The target is an antibiotic biosynthesis monooxygenase from Gammaproteobacteria. The site is a mostly helical surface rich in arginine and lysine, bordered by strands that contribute hydrophobic side chains.

Target sequence: MQILEGLEAPYYAVIFSARASADQTDYETTIGRMLELVADMPGFLGVESAHDESGEVVVSYWRDEDAILGWKRHVEHRAAQQRGRAQWYDAYAVRVARVERSYTFFAASG

The starting design is a 92-residue minibinder: QYNLDLKLTDEERLAGSRSMNKLGEISLKKKQGASKEEAKALLIALIDDMGAEFKDYKEVREALAEIKAVAEAGDVKKTILELADVADQLTI

A model of the two together, with the target as the first chain:
Amino acid sequence: MQILEGLEAPYYAVIFSARASADQTDYETTIGRMLELVADMPGFLGVESAHDESGEVVVSYWRDEDAILGWKRHVEHRAAQQRGRAQWYDAYAVRVARVERSYTFFAASG
Amino acid sequence: QYNLDLKLTDEERLAGSRSMNKLGEISLKKKQGASKEEAKALLIALIDDMGAEFKDYKEVREALAEIKAVAEAGDVKKTILELADVADQLTI
């Protein structure tokens, strides 16, 4: 899991939490494509995620709400979201939050 | 598939989030055994409420009319998926 560094508050977090369905056909390929596309989106600051067989939590970070809207309107992202609602997720939640304060810690390497 | 591309106020985005929450409640009721007829009635009521809330947006009115026709035809699953697509575009 990559930990982002250098984010200066305030910024926004979009927190996606999902319970996986039984049908994960093409999920990995589609998520890989989404990661490629999001990396070039204006105002995208990074993503941190964790997943297992039961589901996932994905937190994406954005400069402002307009940046979030741009990604939401992206045609391929919209198609992936629609497929997820129909196929990959038994349940999910999206929470949008403004990050007021943050810090990071990296252990010293030997 | 609906492309609304709207410039919403903060209050309208909150209303979009409430609409999505209400849709989630209806979907859960259907999964828990509510009848097709009960789900259809709840979906049509939600569509009508959204139409009133977003009455100033022609794109929303047109999408909701199409989705209402799907609900009236009895396709509950398609209604939920299409209404989720519209409501999601109203949350941000």
């Amino acid at each position: 899991m990559q930990i982002l560094e250098g984010l200066e508050a305030p910024y926004y977090a979009v927190i996606f939490s999902a319970r996986a369905s039984a049908d994960q056909t093409d999920y990995e390929t589609t998520i890989g494509r989404m990661l490629e596309l999001v990396a070039d989106m204006p105002g995208f600051l990074g993503v941190e995620s964790a997943h297992d067989e039961s589901g996932e939590v994905v937190v994406s970070y954005w400069r402002d709400e307009d940046a979030i809207l741009g990604w939401k309107r992206h045609v391929e992202h919209r198609a992936a979201q629609q497929r997820g609602r129909a196929q990959w997720y038994d349940a999910y939640a999206v929470r949008v939050a403004r990050v007021e304060r943050s810090y990071t810690f990296f252990a010293a390497s030997g | 598939q609906y492309n609304l591309d709207l410039k919403l106020t903060d209050e309208e985005r909150l209303a979009g989030s409430r609409s999505m929450n209400k849709l989630g409640e209806i979907s859960l009721k259907k999964k828990q055994g509510a009848s097709k007829e009960e789900a259809k009635a709840l979906l049509i009521a939600l569509i009508d409420d959204m139409g009133a809330e977003f009455k100033d947006y022609k794109e929303v009115r047109e999408a909701l009319a199409e989705i209402k026709a799907v609900a009236e035809a009895g396709d509950v699953k398609k209604t939920i998926l299409e209404l989720a697509d519209v409501a999601d575009q109203l949350t941000i």

Every structure and every effect on binding described here comes from a computational prediction, not from measurement.

At the start, Asp85 on binder helix 4 forms salt bridges with target Arg78 and Arg85 and a hydrogen bond with Gln82. On the same helix, Leu81 rests against target Arg85 and Ala86, and Asp88 pairs with target Lys72. The binder's N-terminal loop holds target Arg73 and Arg78, while its last residue, Ile92, lies on target Ile68 and Val96. All replacements are made in the binder, each time on the best design so far.

The first candidate changes Lys31 to Arg, Leu81 to Met and Asp85 to Ser, and is disfavored by the calculation. No reliable bound arrangement emerges. Serine lacks the charge that paired Asp85 with two target arginines, a plausible cause, although the three replacements cannot be separated.

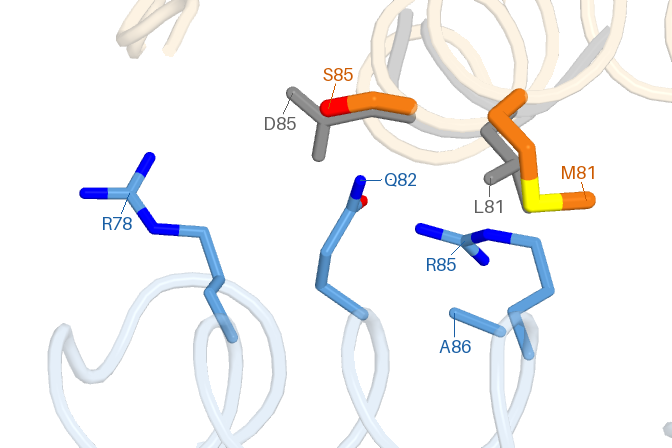
Leu81 to Met and Asp85 to Ser, with old side chains in gray, new ones in orange, and target Arg78, Gln82, Arg85 and Ala86 in blue. In every panel, a dashed line is a polar contact in that particular model; some don't hold up in repeat predictions, and the text doesn't count them.

Changing Glu25 to Gln in helix 1 leaves predicted binding about the same. Neither side chain has a lasting contact with the target, so the charge seems to matter little. Glu25 stays.

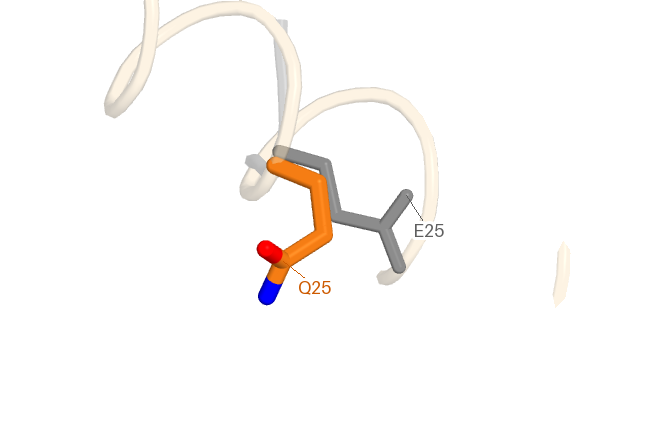
Glu25 to Gln, with no target residue near enough to show.

Together, Gln1 to Arg, Asp5 to Tyr and Gln89 to Arg are predicted to destabilize the complex. Asp5 had a salt bridge with target Arg73, and the glutamines lay at the fringes of target Gln82 and Arg78. The binder now cannot be placed with confidence, perhaps because it loses an acid and brings two more positive charges to a positive surface.

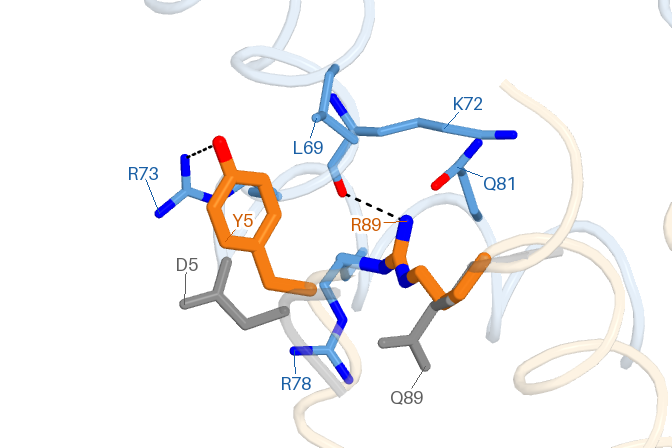
Gln89 to Arg and Asp5 to Tyr, near target Lys72, Arg73 and Arg78.

The combination of Asn3 to Ala, Leu81 to Ile and Asp85 to Val is strongly disfavored by the calculation. No dependable docking remains to inspect. Asn3 only grazed target Arg78, so suspicion falls on helix 4: valine cannot form the salt bridges of Asp85, and both new side chains there are beta-branched, a shape that helices accommodate less readily.

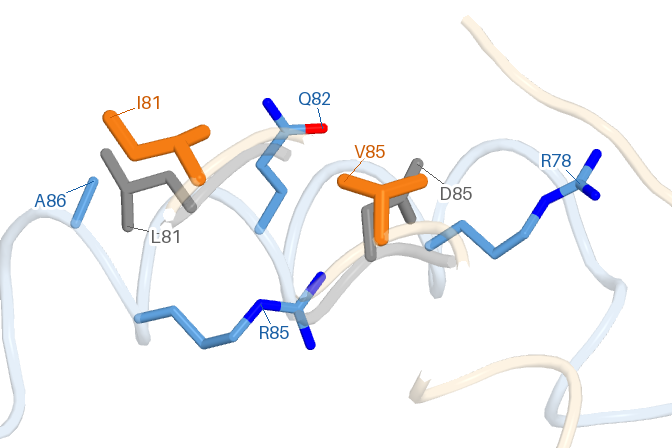
Asp85 to Val and Leu81 to Ile, facing target Arg78, Gln82, Arg85 and Ala86.

Leu6 to Gln, in the N-terminal loop, is neutral in the calculation and is not kept. The backbone hydrogen bond to target Arg73 moves from binder position 6 to Leu4. Binder Lys7 gains a salt bridge with target Asp66, and binder Gln89 bonds to the backbone of target Lys72, but binder Asp5 loses its bridge to Arg73. Gains and losses appear to cancel.

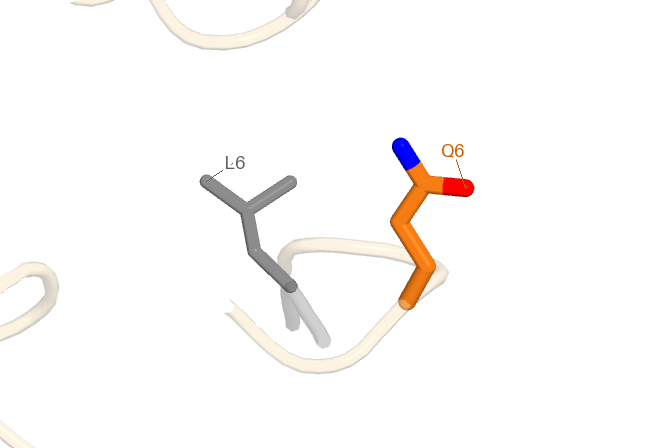
Leu6 to Gln, with the old binder overlaid on the new pose and no target residue close enough to draw.

Leu6 to Gln joined by Arg13 to Lys and Lys30 to Tyr is predicted to stabilize the complex. The same exchanges occur around the interface, except that Gln6 retains the backbone bond to target Arg73. In helix 1, position 13 still only brushes target Glu65 and position 30 makes no stable contact, so the source of the gain is unclear. All three replacements are carried forward.

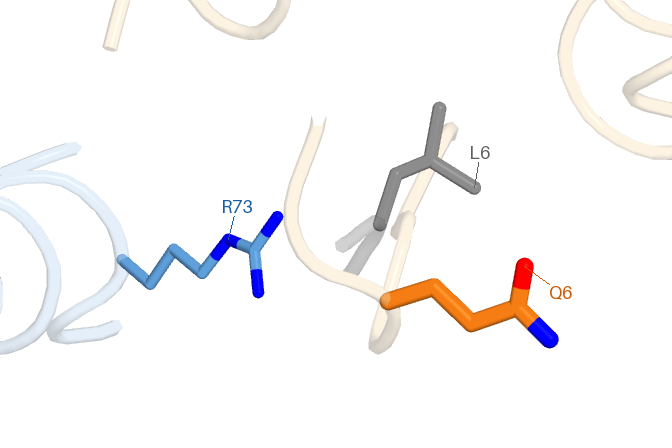
Leu6 to Gln beside target Arg73.

The next candidate, with Tyr2 to Phe, Asp56 to Lys and Ile92 to Met, is strongly favored by the calculation and becomes the best design so far. Position 2 keeps its backbone bond to target Arg78, and loop position 56 stays out of contact. Ile92 had come to lie on target Ile68, Leu69 and Lys72, whereas Met92 covers Ile68, Lys72 and Val96. Binder Asp88 and Gln89 also settle against Lys72. The longer, flexible methionine may fit this hydrophobic patch better, though it is not tested alone.

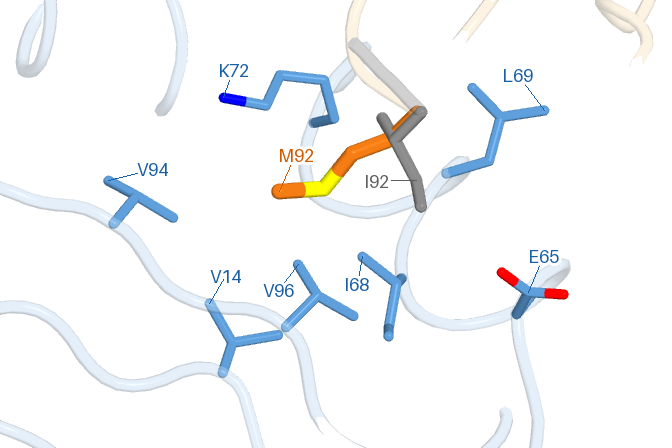
Ile92 to Met among target Ile68, Leu69, Lys72 and Val96.

Changing Leu4 to Val, Lys7 to Arg and Leu81 to Phe is predicted to destabilize the complex greatly. Each position keeps its main partners, although position 7 leaves target Leu69. Elsewhere, binder Asn3, Asp5 and Asp88 lose polar bonds to target Arg78, Arg73 and Arg85, respectively. Conservative replacements can apparently disturb contacts beyond their own.

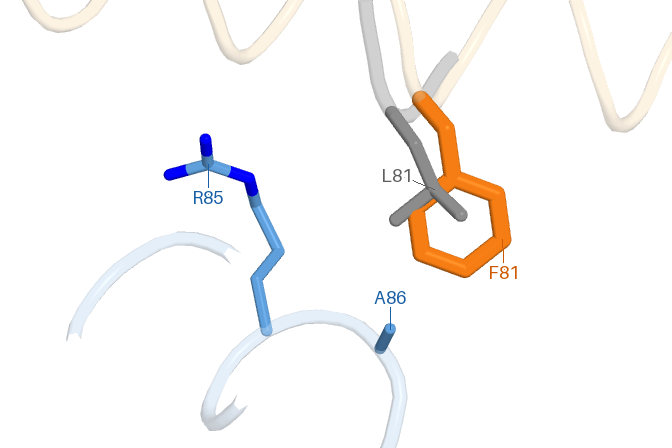
Leu81 to Phe against target Arg85 and Ala86.

The calculation strongly disfavors the set of Asp49 to Gln, Ala69 to Glu and Thr91 to Met. The first two, in helices 2 and 3, have no persistent target contact before or after. Position 91 merely trades a faint touch on target Lys72 for one on Val94. The contacts do not explain so large a loss.

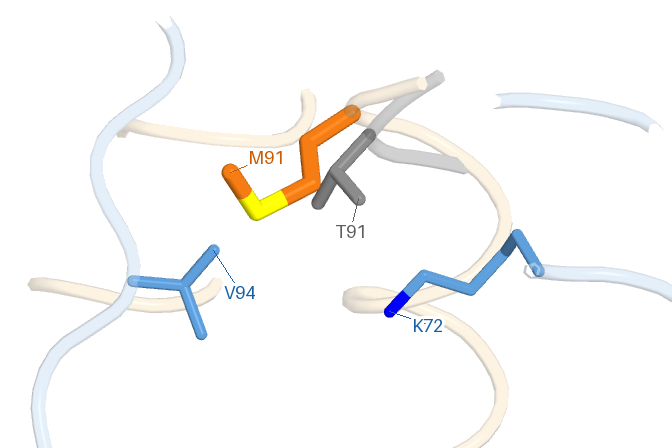
Thr91 to Met near target Lys72 and Val94.

Ala84 to Trp, in helix 4, is predicted to destabilize the complex. Both side chains lean on target Arg85, but with tryptophan, binder Leu81 comes off that arginine and binder Gln89 no longer packs against target Lys72. The large ring probably crowds the helix, outweighing the relief of a like-charge approach between binder Lys31 and target Arg19.

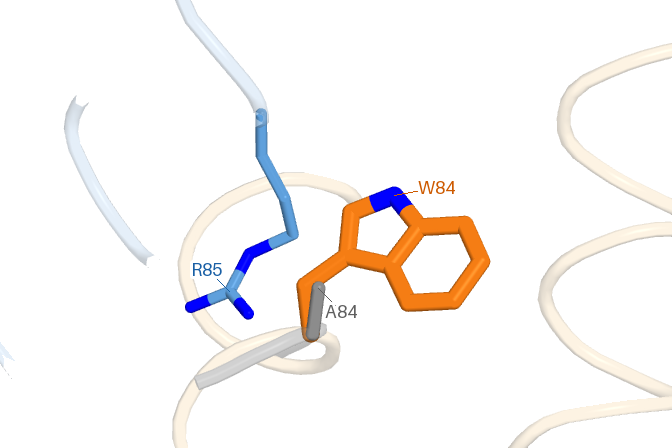
Ala84 to Trp beside target Arg85.

A candidate carrying Lys13 to Arg, Thr91 to Met and Met92 to Val is heavily disfavored by the calculation. In the best design so far, Lys13 has a salt bridge with target Glu65, which arginine hardly reaches. Met91 makes no regular contact, and the shorter Val92 misses target Val96. The N-terminal loop also loses hydrogen bonds. This fits a need for reach at position 92 without proving it.

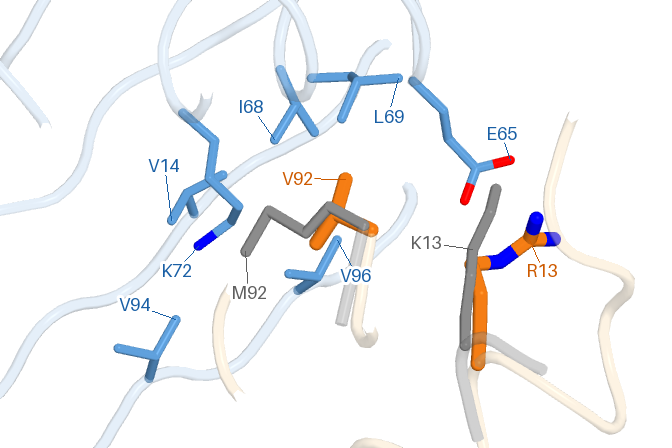
Met92 to Val and Lys13 to Arg, with target Glu65, Ile68, Lys72 and Val96.

With Leu4 to Phe, Ala84 to Gly and Gln89 to Asp, the complex is predicted to be less stable. Phe4 and Asp89 gain bonds to target Arg78, and the Gly84 backbone bonds to target Arg85. However, binder Phe2 and Asp85 lose their bonds to Arg78, and position 89 lets go of target Lys72. The new partners for Arg78 seem to displace the old ones.

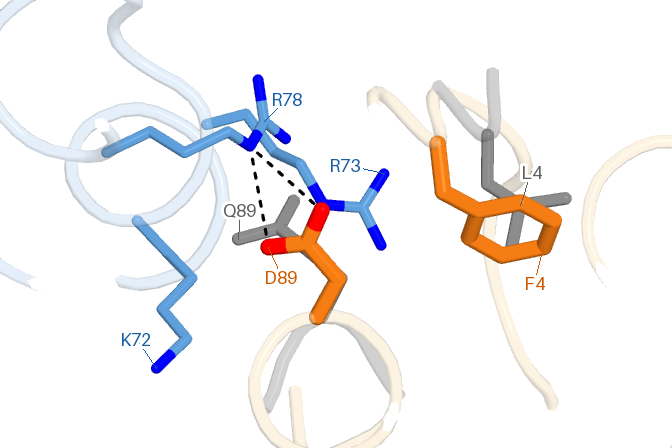
Gln89 to Asp and Leu4 to Phe, around target Lys72, Arg73 and Arg78.

Leu81 to Phe, Asp85 to Ser and Gln89 to Met are jointly disfavored by the calculation. Ser85 keeps the hydrogen bond to target Gln82 but forms no salt bridges. Phe81 shifts from target Arg85 toward Gln82, and Met89 lies against target Arg73 and Arg78 without bonding to the Lys72 backbone. Packing seems a poor substitute for these polar links.

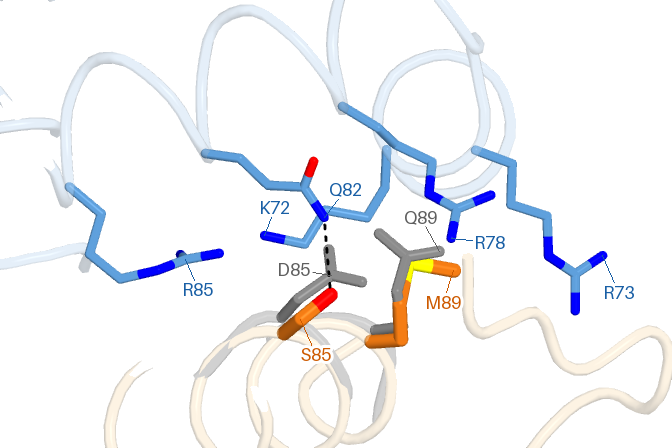
Gln89 to Met and Asp85 to Ser, with target Lys72, Arg73, Arg78, Gln82 and Arg85.

On its own, Phe2 to Met is predicted to stabilize the complex, and it is carried forward. The backbone bond to target Arg78 persists, as it does with tyrosine and phenylalanine, and binder Gln1 now rests on that arginine too. A flexible side chain may let the terminus settle closer than either aromatic ring does.

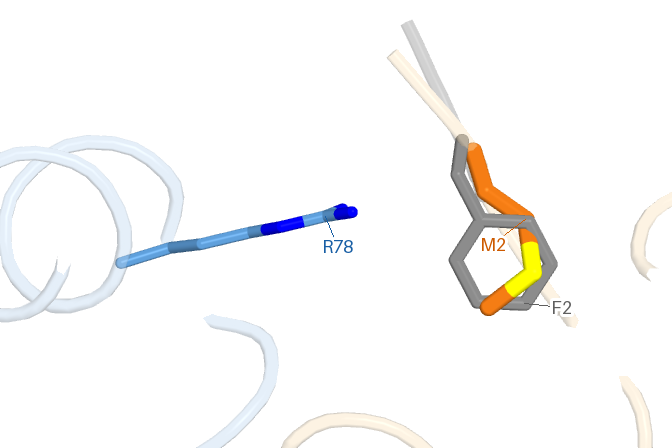
Phe2 to Met beside target Arg78.

Met20 to Phe, in helix 1, makes no clear difference to predicted binding, so Met20 stays. Methionine skims target Arg85 and Tyr92, while phenylalanine packs against the tyrosine. New polar links form to target Asp90 and Lys72, but binder Asp88 loses its packing on Lys72 and its salt bridge to Arg85, apparently an even trade.

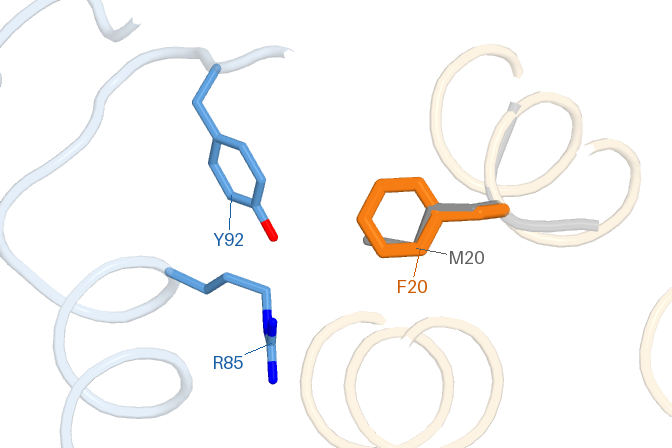
Met20 to Phe near target Arg85 and Tyr92.

At the same position, Met20 to Leu is strongly disfavored by the calculation. Leucine makes no lasting target contact. Binder Asp88 again loses target Arg85, and binder Gln89 loses its bond to the backbone of target Lys72. Unlike phenylalanine, leucine seems to offer nothing in compensation.

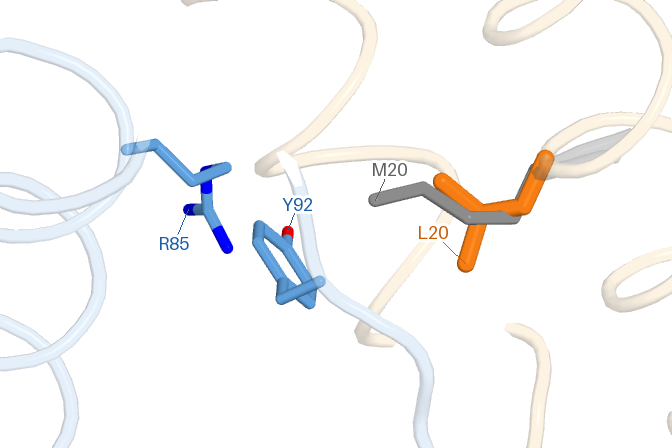
Met20 to Leu near target Arg85 and Tyr92.

Combining Gln6 to Glu, Leu81 to Lys and Asp88 to His is predicted to destabilize the complex severely. The binder has no well-defined placement. Lys81 would put a positive charge where leucine lay against target Arg85, and His88 removes the acid that bridged target Lys72 and Arg85. Either could contribute, as could the loop replacement.

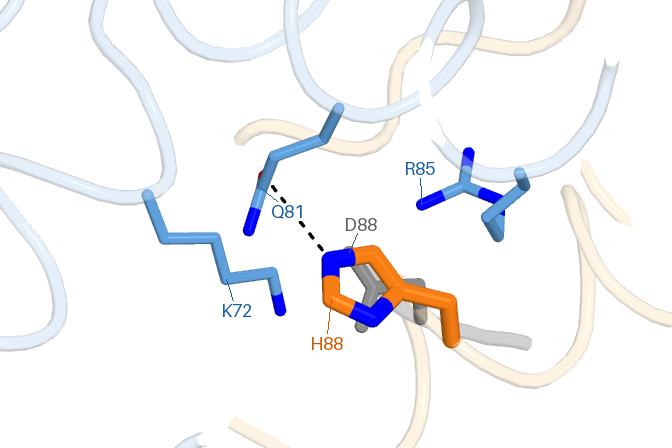
Asp88 to His among target Lys72, Gln81 and Arg85.

The single replacement Asp88 to Pro is strongly disfavored by the calculation. Again no trustworthy complex appears. Proline removes the salt bridges to target Lys72 and Arg85 and tends to break helices, so both charge and backbone shape may be involved.

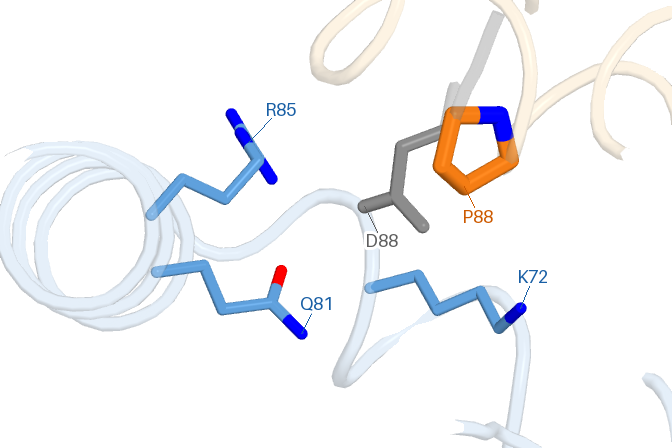
Asp88 to Pro among target Lys72, Gln81 and Arg85.

Gln1 to Glu, Met2 to Tyr and Met20 to Ile are together predicted to destabilize the complex substantially. Tyr2 keeps the backbone bond to target Arg78, but Glu1 and Ile20 fall out of contact. Binder Asp5 loses target Arg73, and binder Asp88 loses target Arg85 and its packing on Lys72. New packing of binder Met92 on target Glu65 appears insufficient to offset this.

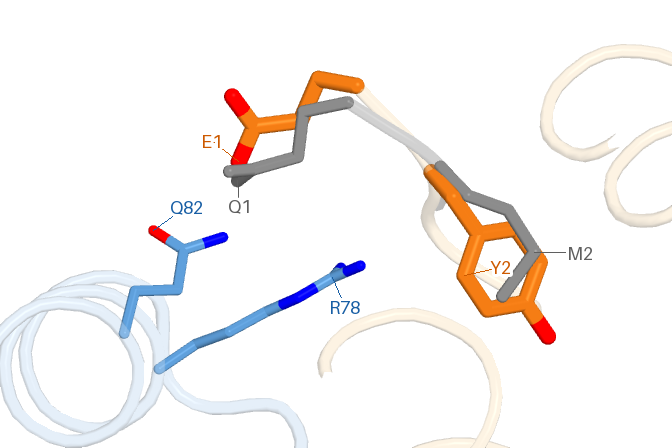
Gln1 to Glu and Met2 to Tyr, near target Arg78 and Gln82.

The best design overall carries Tyr2 to Met, Leu6 to Gln, Arg13 to Lys, Lys30 to Tyr, Asp56 to Lys and Ile92 to Met. The calculation strongly favors it over the start and models its interface with confidence.

Final sequence: QMNLDQKLTDEEKLAGSRSMNKLGEISLKYKQGASKEEAKALLIALIDDMGAEFKKYKEVREALAEIKAVAEAGDVKKTILELADVADQLTM

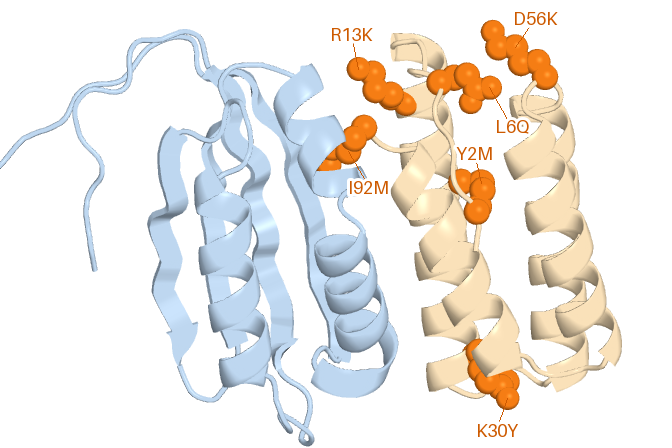
The final complex, with the target in pale blue, the binder in pale orange and side chains that differ from the start as orange spheres.

Against this target, the predictions favor acids on binder helix 4: Asp85 for target Arg78 and Arg85, and Asp88 for target Lys72 and Arg85. Around them they favor leucine at binder position 81, a small alanine at 84, a hydrogen-bonding glutamine at 89 and probably a long hydrophobic side chain at 92 that reaches target Ile68 and Val96. The N-terminal loop holds target Arg73 and Arg78 mainly through its backbone, with methionine preferred at position 2, while binder Lys7 and Lys13 pair with target Asp66 and Glu65. Binder position 20 accepts methionine or phenylalanine.

The predictions argue against tryptophan at binder position 84, proline at 88 and leucine at 20. On the weaker evidence of combined replacements, they also argue against removing the charge of Asp85 or adding positive charge beside the target's arginines. A new contact is best weighed against the existing ones it may displace.